# Mutating a minibinder against dihydrofolate reductase

The target was dihydrofolate reductase from an unclassified Spiroplasma.

Target sequence: MVILVWAMDKNGVIGKDNKLPWCLNQELQYFKEVTIGKTILMGRKTFASLKVKPLSQRKTIVVSWNPNYEFNHPDVTVSNDLEGILKQYEHSCDDLYVCGGALIYQIAIPYASKLFVSLINDSYGGDTYFPEIDFHQFKEISKKQYDKFVGLIYERKVTNE

Starting binder sequence: QRNRTIAELPREAAAVMAAIFPNRGRITPETLGFDPEENYSPEQVRSIIRILKRQLREKRARQ

Backbone model:
Amino acid sequence: MVILVWAMDKNGVIGKDNKLPWCLNQELQYFKEVTIGKTILMGRKTFASLKVKPLSQRKTIVVSWNPNYEFNHPDVTVSNDLEGILKQYEHSCDDLYVCGGALIYQIAIPYASKLFVSLINDSYGGDTYFPEIDFHQFKEISKKQYDKFVGLIYERKVTNE
Amino acid sequence: QRNRTIAELPREAAAVMAAIFPNRGRITPETLGFDPEENYSPEQVRSIIRILKRQLREKRARQ
């Protein structure tokens, strides 16, 4: 199953200057709880923005289109075949958690069966937005209020036949 | 032609992405995660452009 995980403000902002515009420890802990023990996928620039690389207790797939990019760690795999990976996981019993950035999310949206969205209770200035997604194709299955954000879970609607 | 510079391909990807999101702020190679100091495979970036162009066509067909 392909799962998208992101946090955005009320305007859809997901980043500024290649980092989060906010610092919310509770949301960082929520992200950890959702992804720990799982396989995660992110673009090389998102991976480079992490303070500690890789994130502990997760298998990480880093997508890069630089043929010379390497990262030598037993829990990290570097790939240039994003669409091949998405197709592999789409109907698999194994879950792939897609964690950005904007280009990665855009390409992954058609493959996604489940969405974990953190809506930040405030508005921030930013230069990067979450891609357009047709929420009519998805059903809200969970909504939980936290102090500074709302955690939403969506599932893609099953089509008849 | 294959005479495009490596820098032109990330700009083309950003332009296609901007066509998908005409009302979503400024889309640049950097906001898509391309690094101006990094060398990218032209063939891999062309593959990304093909994927984005397919998604743009599919979006337009639904409207």

All structures and binding effects here were computed rather than measured, and they may be mistaken.

## M17D and Q44F

Our first mutant combined M17D and Q44F, and it scored far below the starting design, which remained the parent sequence. M17, in the binder's first helix, had rested against target Q106, while Q44, in the second helix, had touched target W65 and N80. The mutant could not be placed reliably on the target, and the pairing left each mutation's share unclear.

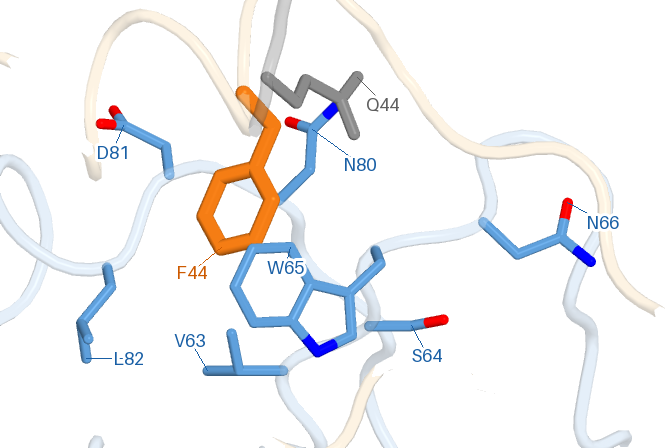
Binder mutation Q44F near target W65, N66 and N80, with the old side chain gray, the new one orange and target residues blue. In every panel, a dashed line is a polar contact in that particular model; some don't hold up in repeat predictions, and the text doesn't count them.

## Q55L

With Q55L, predicted affinity decreased sharply. From the second helix, the glutamine had hydrogen-bonded to target Q106 and to the backbone of Q106 and I107. A leucine side chain cannot make such bonds, which probably explained why no convincing bound arrangement emerged.

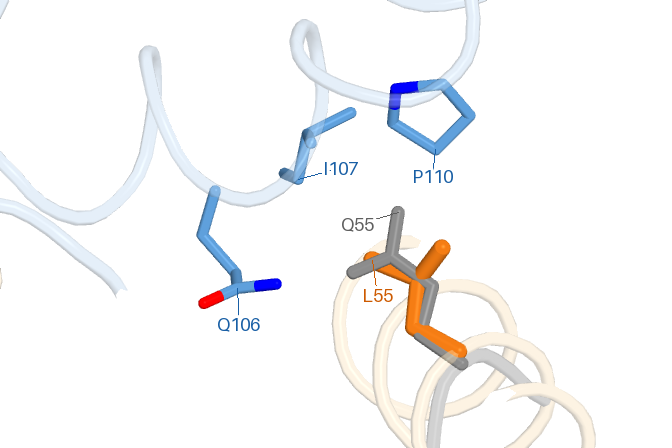
Binder mutation Q55L beside target Q106, I107 and P110.

## R24W

R24W was predicted to impair binding. In the binder's long loop, arginine had lain against target Y129 and hydrogen-bonded to the backbone of target N11. Tryptophan kept the Y129 contact but lost the bond, and binder I48 also lost touch with target I107. Aromatic packing apparently could not replace arginine's polar reach.

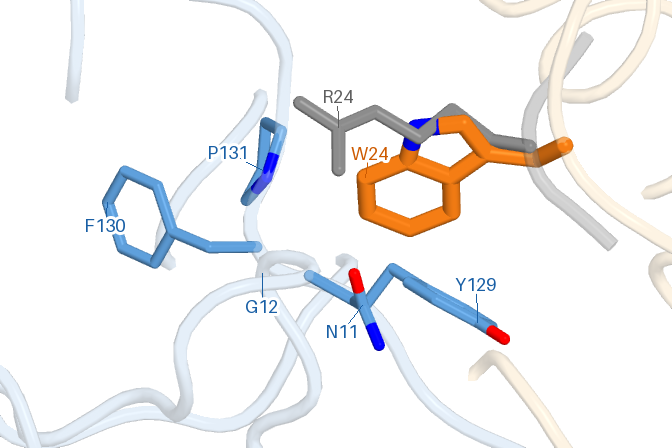
Binder mutation R24W with target N11, Y129 and P131.

## R54N

The R54N mutant was expected to be a weaker binder. This second-helix arginine had formed a salt bridge with target E83, whereas asparagine, shorter and neutral, found no lasting partner. Losing the charge pair was the likely cost, though binder E38 and Y40 also lost their packing against target R44 and N66, respectively.

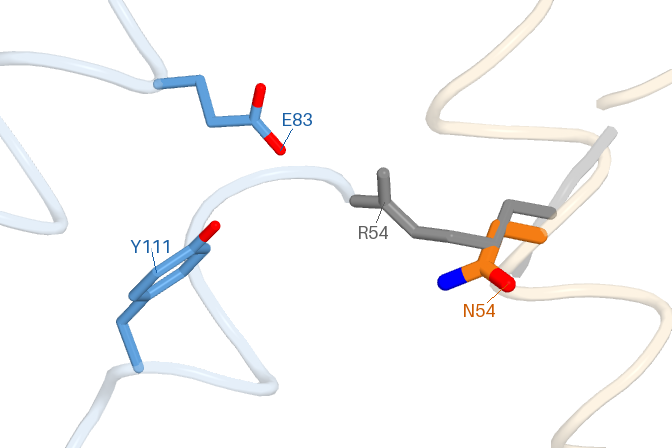
Binder mutation R54N near target E83 and Y111.

## F34Y

F34Y added only a hydroxyl group, yet it was predicted to be very harmful. The loop phenylalanine had nestled against target W65 and L103, and with tyrosine the complex became uncertain. Perhaps this nonpolar patch offered the hydroxyl neither room nor a hydrogen-bonding partner.

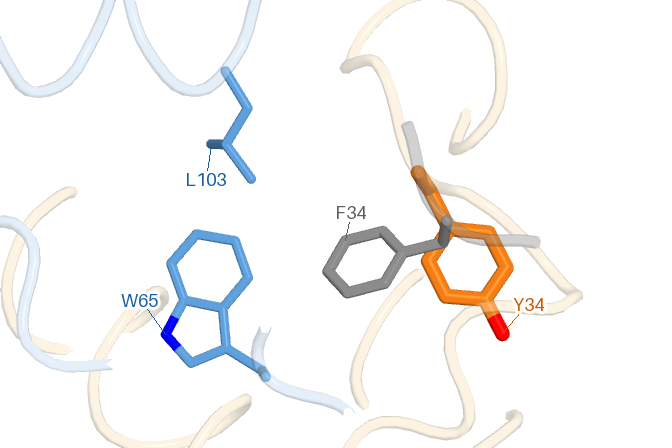
Binder mutation F34Y beside target W65 and L103.

## E30W

E30W left predicted affinity about the same and was not kept. The loop glutamate had only grazed target K45, while tryptophan lay against it and made a backbone hydrogen bond to it. So here we saw added contact bring no evident benefit.

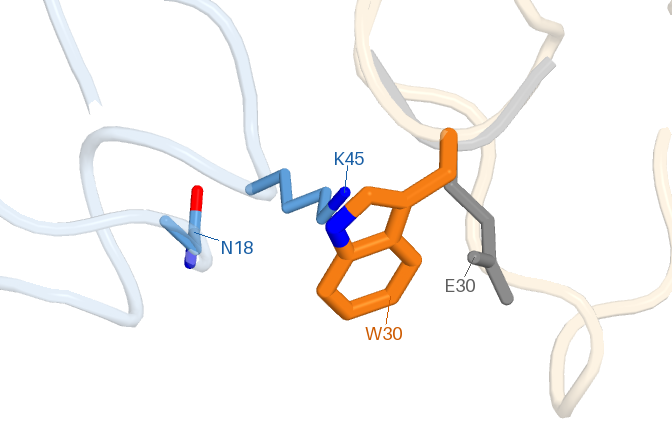
Binder mutation E30W with target N18 and K45.

## M17Q

M17Q, on its own, scored far below the parent sequence. Methionine had leaned from the first helix onto target Q106, and the mutant had no dependable placement. Glutamine is similar in length but more polar. Together with the earlier aspartate mutant, this suggested that position 17 needed a nonpolar side chain, even opposite a polar target residue.

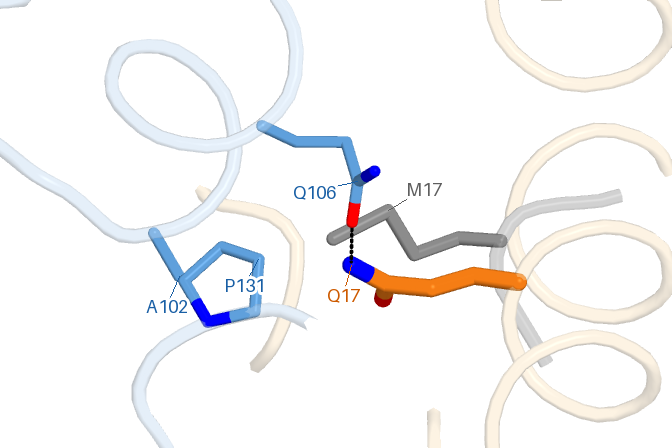
Binder mutation M17Q near target A102, Q106 and P131.

## L32F

Predicted affinity decreased steeply with L32F. The loop leucine had sat against target L103, but the phenylalanine version yielded no trustworthy complex. Both side chains are hydrophobic, so the trouble plausibly came from the ring's size or shape.

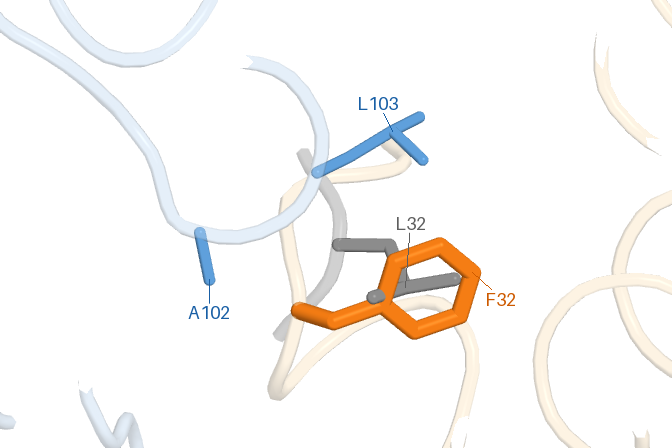
Binder mutation L32F beside target A102 and L103.

## L32E

At the same position, L32E was predicted to impair binding severely. Again no clear binding mode appeared. Glutamate would have brought a charge up against target L103, where shedding water would be costly. Taken together, the two mutants suggested that this spot required both a nonpolar surface and a leucine-like shape.

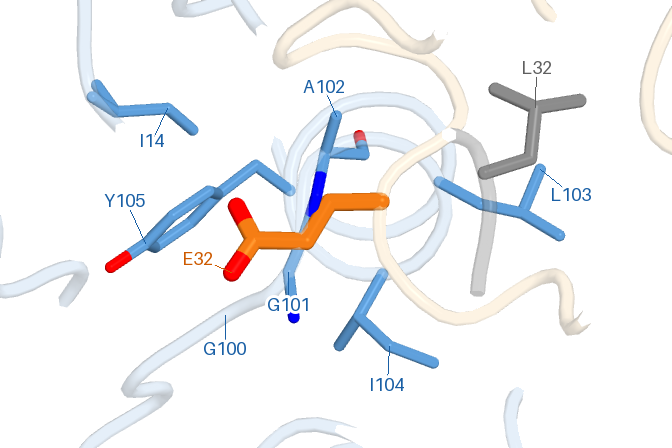
Binder mutation L32E, laid onto the parent sequence's pose, with target G101, A102 and L103.

## E38L

The E38L mutant scored below the parent sequence. This loop glutamate had packed against target R44 and N66, forming a salt bridge with the former and a hydrogen bond with the latter. Leucine merely brushed N66, presumably because it offered these polar partners neither a charge nor an acceptor.

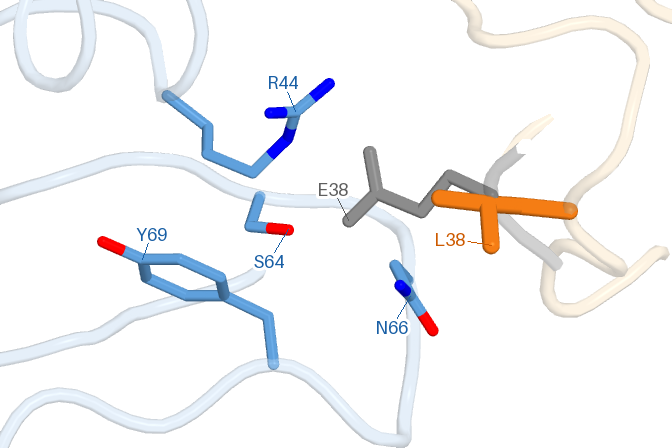
Binder mutation E38L near target R44, S64 and N66.

## D35A

D35A was predicted to be harmless, although it brought no clear gain and was not carried forward. The loop aspartate's salt bridge to target R44 gave way to a faint alanine contact. Binder E38 also paired with that arginine in the parent sequence, which may have made D35 dispensable.

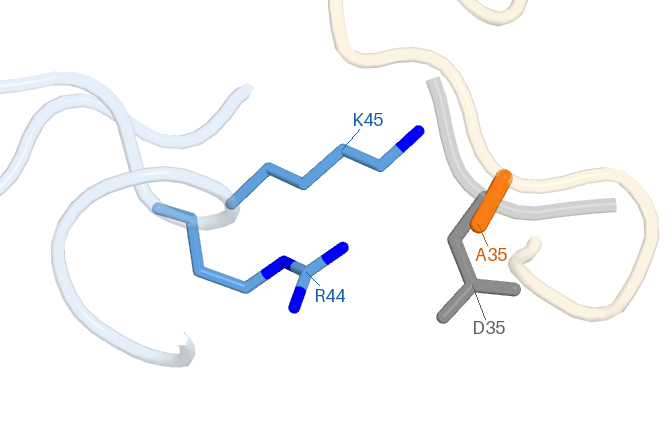
Binder mutation D35A with target R44 and K45.

## G33D and S41F

The mutant carrying G33D and S41F was expected to be a much weaker binder. Yet both loop positions gained contact. D33 pressed on target K45, which glycine had scarcely reached. F41 kept the backbone hydrogen bond to target W65 and added packing against W65, P67 and N80.

Elsewhere, binder N39 and Q55 gained packing, but binder E38 and Y40 lost some, and Q55 lost its bond to the backbone of target I107. Those losses may have outweighed the gains, though neither mutation could be singled out.

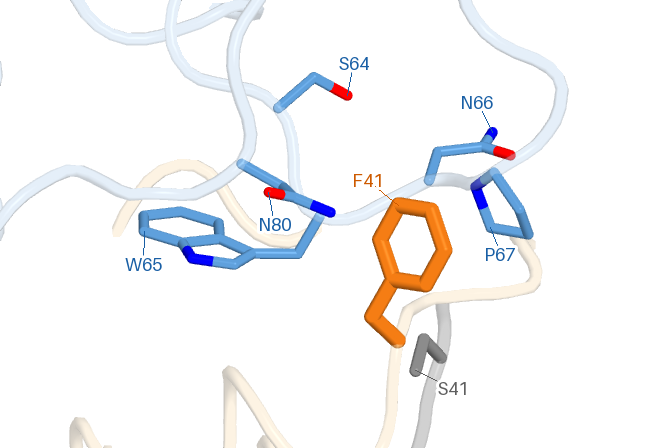
Binder mutation S41F beside target W65, P67 and N80.

## E37K

With E37K, predicted affinity increased, and this mutant became the parent sequence. Neither glutamate nor lysine at this loop position held a steady contact with the target, so the contacts did not explain the gain. A longer-range effect of reversing the charge was one possibility.

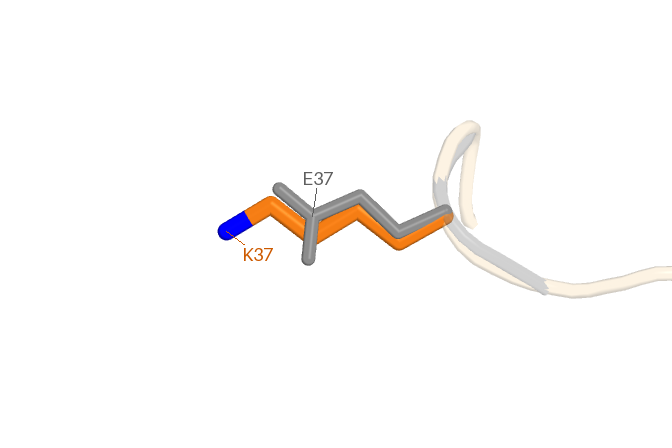
Binder mutation E37K, with no target residue close enough to be drawn.

## R2P and I48V

Together, R2P and I48V were predicted to improve binding, and both joined E37K in the parent sequence. Position 2, near the binder's N-terminus, had no persistent target contact before or after. In the second helix, the smaller valine retained isoleucine's contacts with target W65 and L103 but no longer reached I107. That offered no obvious explanation, and neither mutation was tested alone.

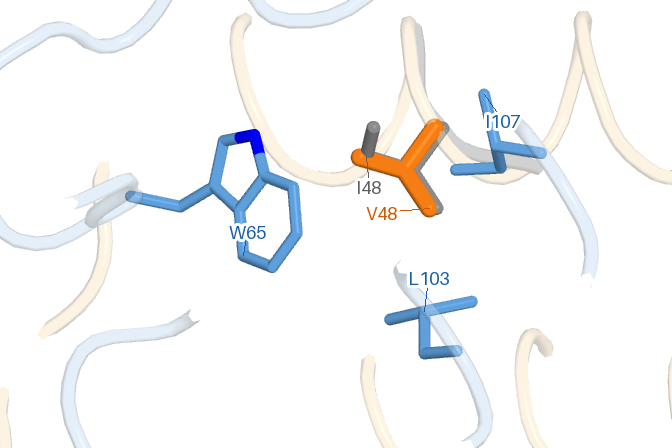
Binder mutation I48V with target W65, L103 and I107.

## Y40M and R54F

Combining Y40M with R54F gave a mutant that scored far below the parent sequence. In the loop, Y40 had rested on target W65 and N66, while helical R54 had paired with target E83. The mutant's position on the target was unresolved. Removing that salt bridge may have hurt, as with R54N, but so might losing the tyrosine ring.

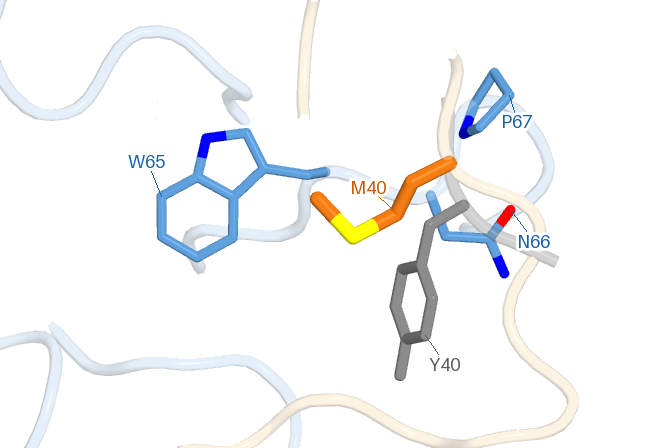
Binder mutation Y40M near target W65, N66 and P67.

## F21N

F21N was predicted to be helpful, and it entered the parent sequence. Just after the first helix, phenylalanine had lain against target Q106, P131 and E132. Asparagine still packed against P131 and E132, and it hydrogen-bonded to Q106 and the E132 backbone. Binder P22, N23 and R24 also gained contacts with E132. A small amide seemed to suit this polar surface, perhaps by letting the loop settle closer.

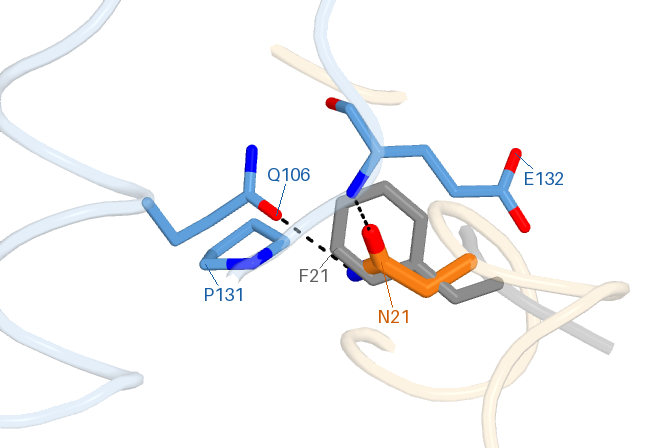
Binder mutation F21N beside target Q106, P131 and E132.

## The final design and what the target favored

The best design carried R2P, F21N, E37K and I48V. It scored far above the starting design, and its interface was modelled with confidence.

Final binder sequence: QPNRTIAELPREAAAVMAAINPNRGRITPETLGFDPKENYSPEQVRSVIRILKRQLREKRARQ

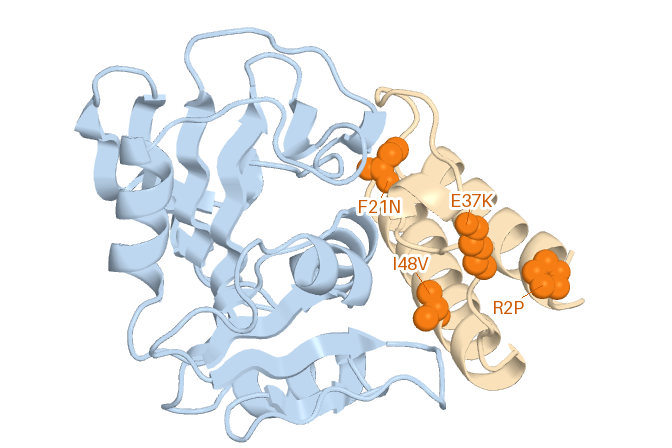
The whole final complex, with the target pale blue, the binder pale orange and the side chains changed by R2P, F21N, E37K and I48V as orange spheres.

So what did this target want? The predictions favored closely fitted nonpolar side chains around target W65 and L103: leucine at binder position 32, phenylalanine at 34, and valine or isoleucine at 48. Methionine at 17 covered target L103 and Q106, and binder Y40 flanked W65, though its role was never isolated.

Around that core, they favored matched polar partners. The amides of binder N21 and Q55 hydrogen-bonded to target Q106 and nearby target backbone, acidic E38 met target R44, and basic R54 met target E83. At binder position 24, arginine was preferred to tryptophan, and away from the contacts, lysine was preferred to glutamate at 37. Positions 30 and 35 tolerated the changes tried.

The predictions argued against polar replacements at 17, a charge or a ring at 32, a hydroxyl at 34, and removing the hydrogen-bonding or charged groups at 38, 54 and 55. They also gave no support to adding bulky aromatics simply to touch more of the target.